Designing an antibody against a clostridial Immunity protein 63 domain-containing protein

The target is an Immunity protein 63 domain-containing protein from Clostridia, possibly a single domain of it: MISFKQNEYNKILNEINKKLSTCGYTIDDLFFHHLHFDIKFTDPFGVYIAIEKQSYIVYYLNIHGVENKETFSTREELIFQIIWDGVVNYTLQTYKNNYRKAALDLLRKIDINYYNRIVSRKSLSL

The starting antibody Fv, numbered sequentially along each chain: VH: QVQLVQSGAEVAKPGTSVKLSCKASGYTFTDYFIQWVKQRPGQGLEWIGTILPQSFYRGYAQKFQGKATLTADKSSKTVYMHLSSLASEDSAVYYCARSDLLEDDSFDYWGQGTSVTVSS VL: DIVMTQSHLSMSTSLGDPVSITCKASQDIGNELAWYQQKPGQSPRRLIYSASNRAIGVPDRFTGSGAGTDFTFTISSVQAEDLAVYYCQQYNDGPTTFGGGTKLEIK

In silico complex, binder last:
């Protein structure tokens, strides 16, 4: 028997890994196995995806508990953020040089619309 | 306007700790690293570490591992640096600065600095 | 760690004269070098990034050149307000590191 939350977590995970499959990665690869579902906060370096009422929530932990919490109204926005967080985290820890180019190149291979969203955001920071 | 506003001067006893803050405004907080730099009186600039508020990424110079801990509060657009086990060599001005995740890793805007004095 | 060396701790010059400050990296850093100005009692200000790109609002008299291991920062005509300590910084690899600084003095 699969609960409503567990079914939804499975959908999120499957959708993310389908997008990553074009590059040969899983979401666990990008997060070094620190990405989890639901609220059993056992990993002090964990990023936790949870569903509460009508919202998708991401909890970021440190050794003192929940450091940050972000709420998303749609699965699509959650998935975008998780993929970008994973790409950035992976490339910063994997590449000594050119981590920026590596992150953008990887994102473009995963989803060209995500890549376009990231590069367009820069126009407002100038 | 891009601004980084740091917390006020600290006077602390040896063996205690302090928590410094750096509040950002005028830009998309999560698109930039916040860097921390130490400057002892009459001396040069020494990099402490970096935090990317978008993710859980933290990087530290080896000398400051265990000494400095960086955290961020996205809702208040504030980065904190906790300095532990204070000693006389920790007396310095501490700067926060930002660098662009997407363009260039140099430090384009700097805070005004926070003076920490460890009285012996 | 990449060591950044500014061989001169201080330099003296006259108003209106050119001055050049050098910075040497212990390994090839491409063009990933910035120059900062720190006036007494102030925080650093970025002048140059990517070795030769002038930051927004920085006067034309400030230029940067070099690549690899040898970098030069030049003020074409020194003004009174240019009295400061100048630092180079590499951000190519490992922990970012700064040069020791060069203090510019006016005779």
């Amino acid at each position: 028997m699969i609960s409503f939350k567990q079914n939804e977590y499975n959908k999120i995970l499957n959708e993310i890994n389908k997008k990553l499959s074009t590059c040969g990665y899983t979401i666990d690869d990008l997060f070094f196995h620190h990405l989890h579902f639901d609220i059993k906060f056992t990993d002090p370096f964990g990023v936790y995806i949870a569903i509460e009422k009508q919202s998708y929530i991401v909890y970021y932990l440190n050794i003192h508990g929940v450091e940050n919490k972000e709420t998303f109204s749609t699965r699509e926005e959650l998935i975008f953020q998780i993929i970008w967080d994973g790409v950035v985290n992976y490339t910063l820890q994997t590449y000594k040089n050119n981590y920026r180019k590596a992150a953008l190149d990887l994102l473009r291979k995963i989803d060209i619309n995500y890549y376009n969203r990231i590069v367009s955001r820069k126009s407002l920071s100038l | 306007q891009v601004q980084l506003v740091q917390s006020g001067a600290e006077v602390a006893k040896p063996g205690t700790s302090v928590k410094l803050s750096c509040k950002a405004s005028g830009y998309t907080f999560t698109d930039y690293f916040i860097q921390w730099v130490k400057q002892r009186p009459g001396q040069g600039l020494e990099w402490i570490g970096t935090i990317l508020p978008q993710s859980f990424y933290r990087g530290y110079a080896q000398k400051f591992q265990g000494k400095a801990t960086l955290t961020a509060d996205k809702s208040s657009k504030t980065v904190y640096m906790h300095l532990s086990s204070l000693a006389s060599e920790d007396s310095a001005v501490y700067y926060c600065a930002r660098s662009d995740l997407l363009e260039d890793d140099s430090f384009d805007y700097w805070g005004q600095g926070t003076s920490v004095t460890v009285s012996s | 760690d990449i060591v950044m060396t500014q061989s001169h701790l201080s330099m003296s010059t006259s108003l209106g004269d050119p001055v050049s400050i050098t910075c040497k990296a212990s390994q090839d850093i491409g063009n990933e070098l910035a120059w900062y100005q720190q006036k007494p009692g102030q925080s650093p200000r970025r002048l140059i990034y990517s070795a030769s790109n002038r930051a927004i609002g920085v006067p034309d008299r400030f230029t940067g050149s070099g690549a690899g291991t040898d970098f030069t920062f030049t003020i074409s005509s020194v003004q009174a307000e240019d009295l400061a300590v100048y630092y180079c910084q590499q951000y190519n690899d490992g922990p970012t590191t700064f040069g020791g600084g060069t203090k510019l003095e006016i005779k």

All structures and binding outcomes here are computed predictions, with no experiments behind them.

Round 1. What happens with heavy D31S + heavy D104N, in CDR-H1 and CDR-H3? Result: the variant is predicted to bind worse than the starting design, which remains the baseline. Heavy Asp31 forms a salt bridge with target Arg121, while heavy Asp104 only grazes target Arg100. Both mutations remove a negative charge near an arginine, a plausible cost. The variant cannot be placed reliably on the target, however, so its contacts are unknown.

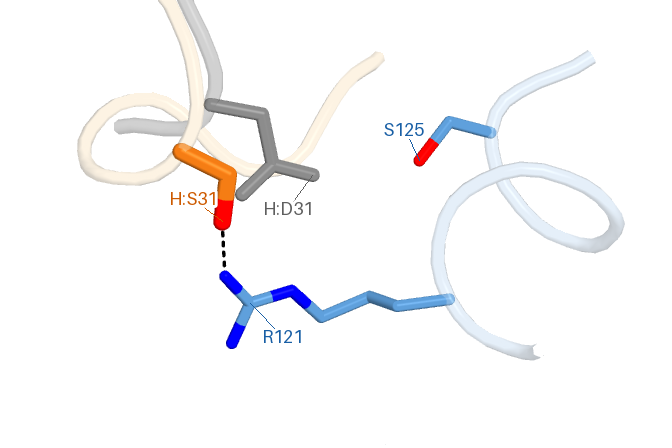
Heavy D31S near target Arg121 and Ser125, with the old side chain gray, the new one orange and target residues blue. Dashes in these pictures mark polar contacts in a single prediction; the description keeps to bonds found in a majority of the models.

Round 2. How does heavy D31H + heavy D105N compare? Result: it is predicted to bind worse, and the baseline stands. Heavy Asp105, in CDR-H3, has a salt bridge to target Arg100 and both hydrogen-bonds to and rests against target Tyr99. Neither histidine at 31 nor asparagine at 105 offers a negative charge to an arginine. With no trustworthy model of the complex, we cannot divide the cost between them.

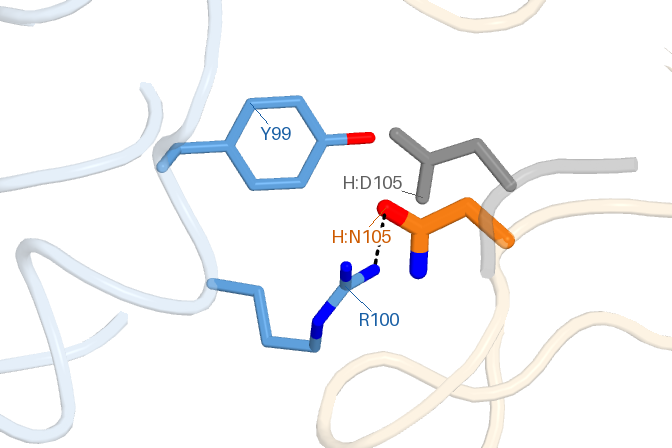
Heavy D105N beside target Tyr99 and Arg100.

Round 3. What about light G94K, which adds a side chain in CDR-L3? Result: this design is predicted to bind far better and becomes the baseline. Glycine makes no lasting contact. Lysine hydrogen-bonds to the backbone of target Leu92 and Tyr95, and its own backbone bonds to that of target Lys96. Its long reach and terminal amine probably suit the carbonyls exposed where a target helix gives way to a loop.

Nearby, light Asp93 gains a hydrogen bond to target Asn97, and heavy Ser55 meets target Asp85. Heavy Gln54 stops resting against target Trp84, and heavy Leu102 loses a backbone bond to target Arg100, but the new light-chain anchor seems to outweigh both.

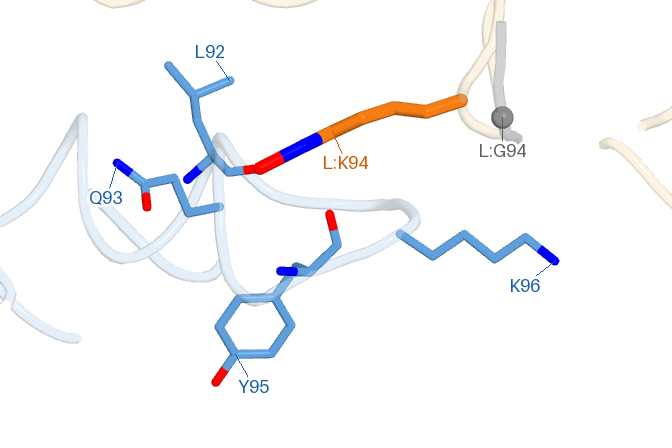
Light G94K with target Leu92, Gln93, Tyr95 and Lys96.

Round 4. What does heavy D105N do by itself? Result: it is predicted to bind far worse and is dropped. Asparagine still hydrogen-bonds to target Tyr99 and Arg100, but the salt bridge and the close packing with Tyr99 disappear. Heavy Asp100 and Leu101 also lose their backbone bonds to target Arg100, which gains a salt bridge with light Glu32. Since asparagine nearly matches aspartate in shape, the charge is probably what holds this arginine against CDR-H3.

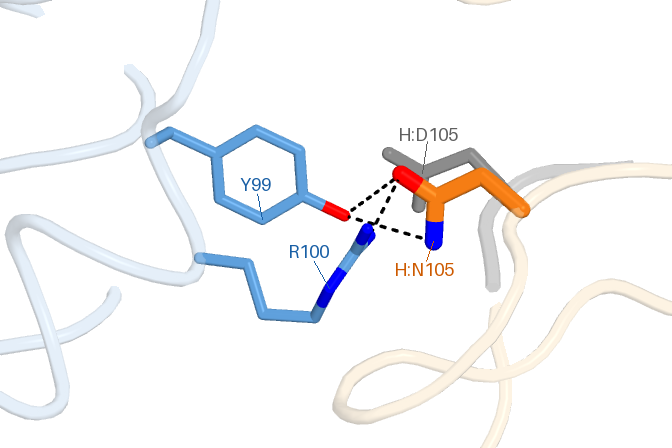
Heavy D105N with target Tyr99 and Arg100.

Round 5. How does the baseline respond to heavy R58N + heavy D104Q? Result: the pair is predicted to bind far worse, so neither mutation stays. Heavy Arg58, in CDR-H2, forms a salt bridge with Glu67 on a target strand, which a short, neutral asparagine cannot reproduce. Heavy Asp104 has only a marginal contact with target Arg100. That makes Arg58 the more obvious suspect, but the bound arrangement is uncertain and the mutations come together.

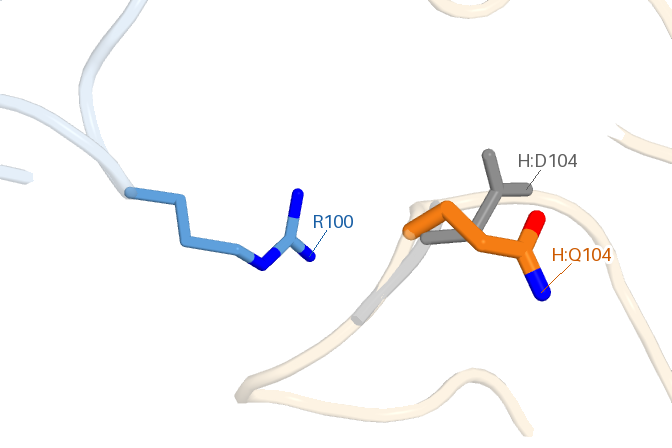
Heavy D104Q near target Arg100.

Round 6. What follows from heavy Y32L + heavy L101V, in CDR-H1 and CDR-H3? Result: the variant is predicted to bind far worse and is set aside. In the baseline, heavy Tyr32 has no persistent target contact, and heavy Leu101 bonds to target Arg100 through its backbone, as valine could in principle. These contacts do not explain the loss, and no dependable complex emerges. Altered loop shape is one possibility.

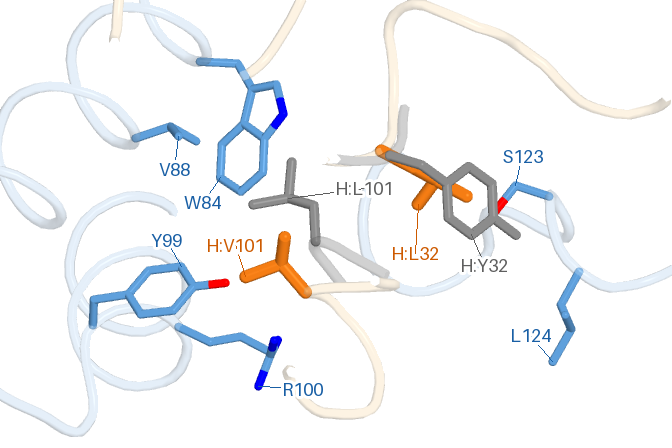
Heavy L101V and Y32L, laid onto the earlier design's pose, with target Trp84, Val88, Tyr99, Arg100, Ser123 and Leu124.

Round 7. What comes of heavy F56G + light K94L? Result: this combination is predicted to bind far worse, leaving the baseline in place. Heavy Phe56, in CDR-H2, lies against target Tyr60, Glu67 and Asn68 in the baseline, and glycine has no side chain to fill that space. Leucine at light 94 lacks an amine to bond with the target backbone. Either loss could matter, and the variant's position is too uncertain to show what replaces them.

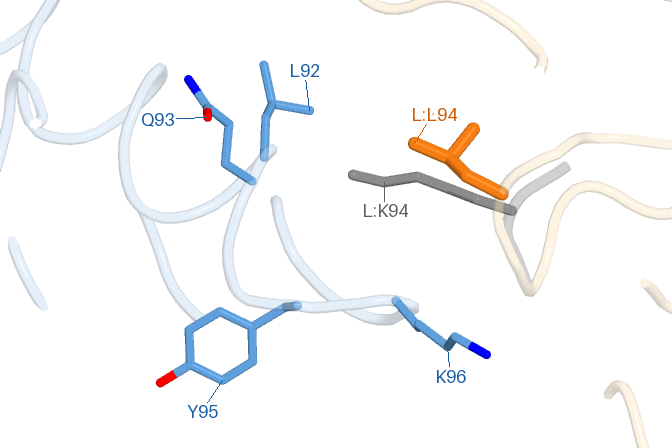
Light K94L with target Leu92, Gln93, Tyr95 and Lys96.

Round 8. What is the effect of heavy Y57V in CDR-H2? Result: the valine variant is predicted to bind far worse and is not kept. Tyrosine covers target Leu92 and Gln93, whereas valine meets Val88 and Asn89, a turn earlier on the helix. Heavy Gln54 gains a backbone bond to target Tyr60, but heavy Phe33 loses hold of target Leu92 and Tyr99. The large side chain apparently helps seat its neighbors as well as itself.

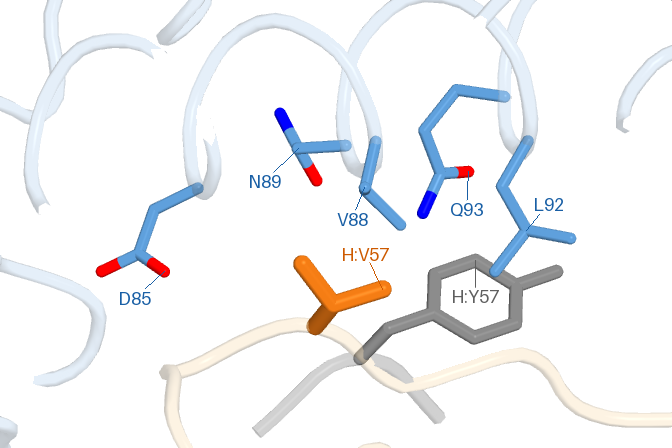
Heavy Y57V with target Asp85, Val88, Asn89, Leu92 and Gln93.

Round 9. Where does heavy E103R + heavy D105N take CDR-H3? Result: it is predicted to bind far worse, and the baseline holds. Heavy Glu103 just brushes target Arg100, while its replacement reaches Leu126 at the target's C-terminus. Heavy Leu102 trades target Ile118 for Leu124. Heavy Asn105 retains only a hydrogen bond to target Tyr99, and, as in round 4, target Arg100 loses its backbone bonds from heavy Asp100 and Leu101 and pairs with light Glu32. D105N is costly alone, so Arg103's share is unclear.

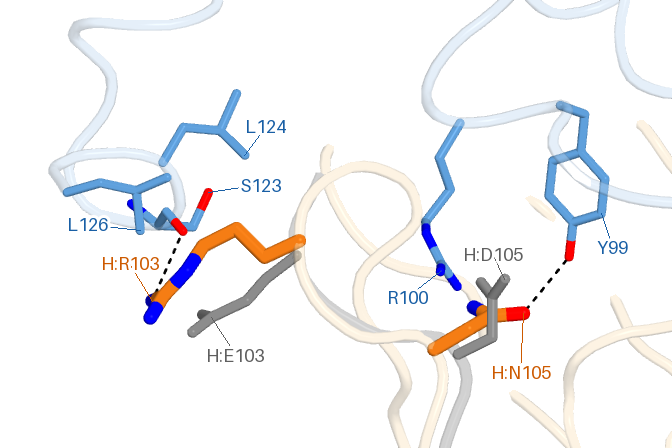
Heavy E103R and D105N with target Tyr99, Arg100, Ser123, Leu124 and Leu126.

Round 10. How does heavy L102Y fare, in the middle of CDR-H3? Result: with tyrosine, the design is predicted to bind far worse, so leucine stays. Leucine nestles against target Trp84, Ile118 and Arg121. Tyrosine keeps the Trp84 and Ile118 contacts, hydrogen-bonds to Arg121 and adds a backbone bond to target Arg100. The contacts do not account for the decline, though a rigid ring may fit less comfortably between these helices.

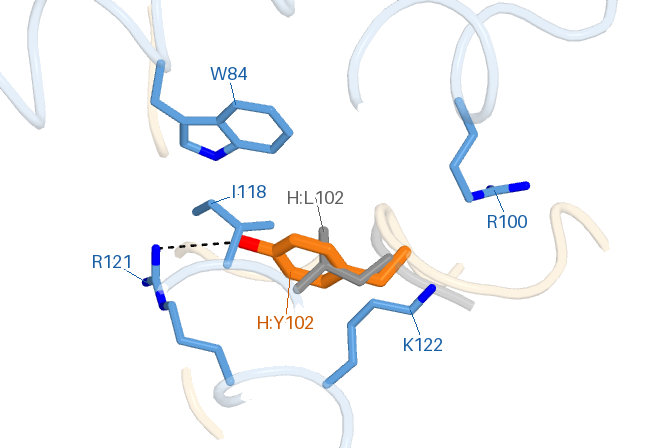
Heavy L102Y with target Trp84, Arg100, Ile118, Arg121 and Lys122.

Round 11. What should we expect from heavy R98I + light K94M? Result: the design is predicted to bind far worse and goes no further. Heavy Arg98, at the base of CDR-H3, has no stable target contact. Isoleucine there skims target Leu126, which heavy Val2 and Tyr109 now also meet. Light Met94 keeps the backbone bond with target Lys96 but loses those to Leu92 and Tyr95, and heavy Tyr57 leaves target Gln93. This fits a need for lysine's amine, although R98I may contribute by disturbing its loop.

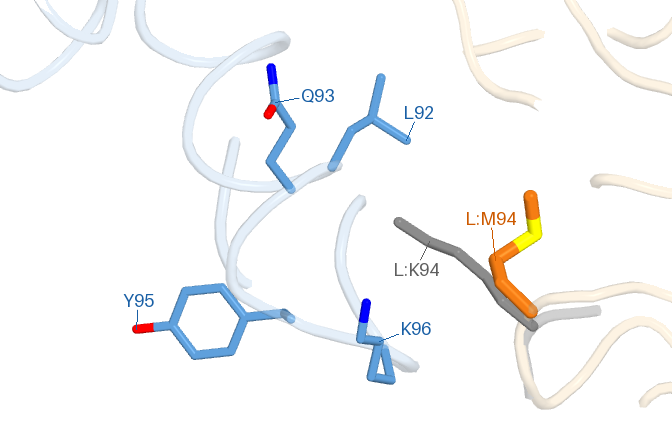
Light K94M with target Leu92, Gln93, Tyr95 and Lys96.

Round 12. What do heavy Q54W + light D93E bring to CDR-H2 and CDR-L3? Result: together they are predicted to bind better, and both join light G94K in the baseline. Heavy Gln54's hydrogen bond to target Asp85 gives way to light tryptophan contacts with target Tyr60, Glu70, Gln81 and Asp85. Light Glu93 still lies against target Lys96 but lacks aspartate's bond to Asn97, and heavy Ser55 loses contact with target Asp85. The contacts offer no clear explanation, and neither mutation can be credited alone.

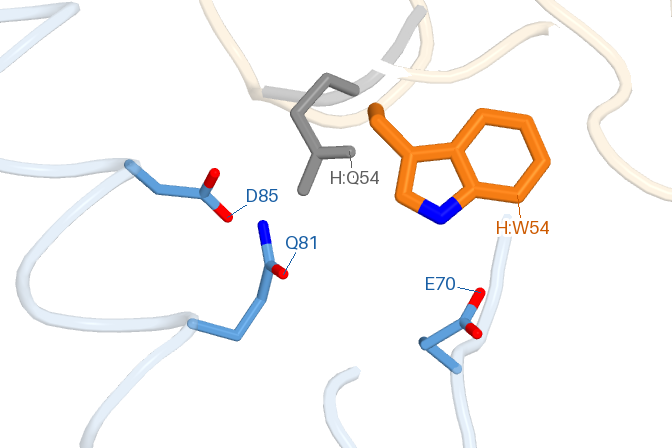
Heavy Q54W with target Glu70, Gln81 and Asp85.

Round 13. What if we make heavy F33L + heavy L102V? Result: the smaller side chains give a design predicted to bind far worse, which is discarded. Heavy Phe33, in CDR-H1, sits against target Leu92 and Tyr99, while leucine makes no consistent contact. Heavy Val102 retains target Lys122 but loses Trp84 and Arg121. Heavy Asp100's backbone bond to target Arg100 and heavy Asp105's packing with target Tyr99 also go. New contacts, heavy Ser55 with target Asp85 and light Lys94 with target Tyr99, seem unable to offset the thinner hydrophobic packing.

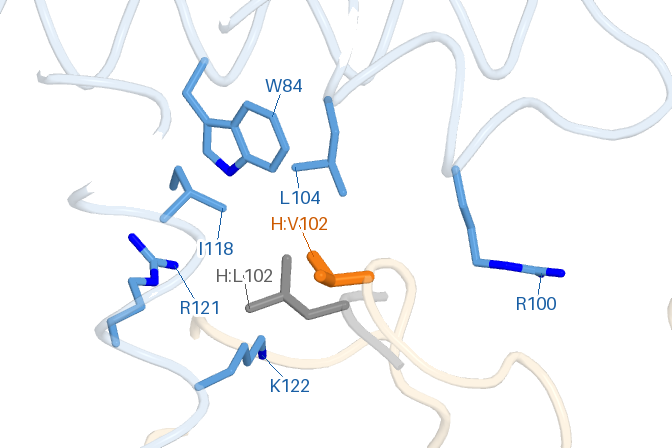
Heavy L102V with target Trp84, Arg100, Leu104, Ile118, Arg121 and Lys122.

Round 14. How does heavy W54V + heavy Y57F play out in CDR-H2? Result: it is predicted to bind far worse, and the baseline is unchanged. Heavy Val54 still grazes target Tyr60, Gln81 and Asp85 but misses Glu70. Heavy Phe57 covers target Leu92 and Gln93 just as tyrosine does. Farther off, heavy Leu101 loses target Tyr99 and heavy Leu102 loses target Arg121. Losing tryptophan's bulk or tyrosine's hydroxyl may shift the fit, but the local contacts change too little to say.

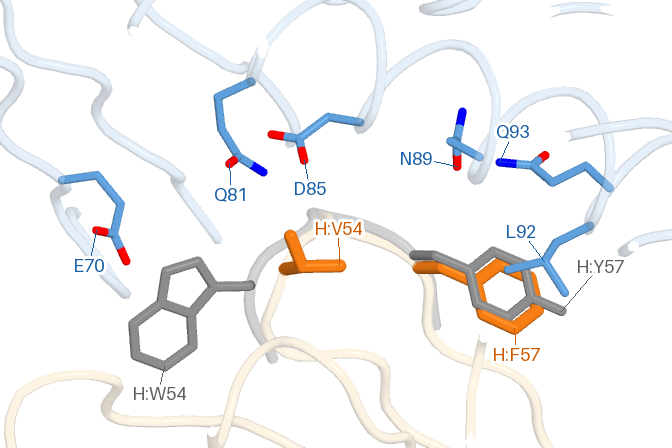
Heavy Y57F and W54V with target Glu70, Gln81, Asp85, Asn89, Leu92 and Gln93.

The best design is that of round 12, carrying heavy Q54W + light D93E + light G94K. It has a confidently modelled interface and is predicted to bind far better than the start: VH: QVQLVQSGAEVAKPGTSVKLSCKASGYTFTDYFIQWVKQRPGQGLEWIGTILPWSFYRGYAQKFQGKATLTADKSSKTVYMHLSSLASEDSAVYYCARSDLLEDDSFDYWGQGTSVTVSS VL: DIVMTQSHLSMSTSLGDPVSITCKASQDIGNELAWYQQKPGQSPRRLIYSASNRAIGVPDRFTGSGAGTDFTFTISSVQAEDLAVYYCQQYNEKPTTFGGGTKLEIK

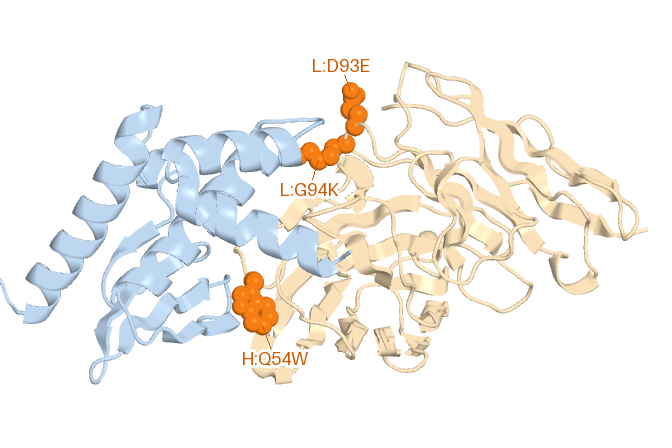
The whole final complex, with the target pale blue, the binder pale orange and side chains that differ from the start as orange spheres.

So what does this target want from a binder? The predictions favor lysine at light 94 to bond with the backbone of target Leu92 and Tyr95, aspartate at heavy 105 to pair with target Arg100, tyrosine at heavy 57 over target Leu92 and Gln93, and leucine at heavy 102 beside target Trp84. Each is supported by a single mutation.

With less certainty, because the evidence comes from paired mutations, they favor heavy Phe33 against target Leu92 and Tyr99, heavy Phe56 against target Phe31, Val47 and Asn89 in the final model, and salt bridges from heavy Asp31 to target Arg121 and from heavy Arg58 to target Glu67. Heavy Trp54 and light Glu93 are favored as a pair.

The predictions argue against neutralizing these charged partners, shrinking the aromatic side chains, putting a nonpolar residue at light 94 or enlarging heavy 102 to tyrosine. An added hydrogen bond need not improve predicted binding if the side chain that brings it fits less well.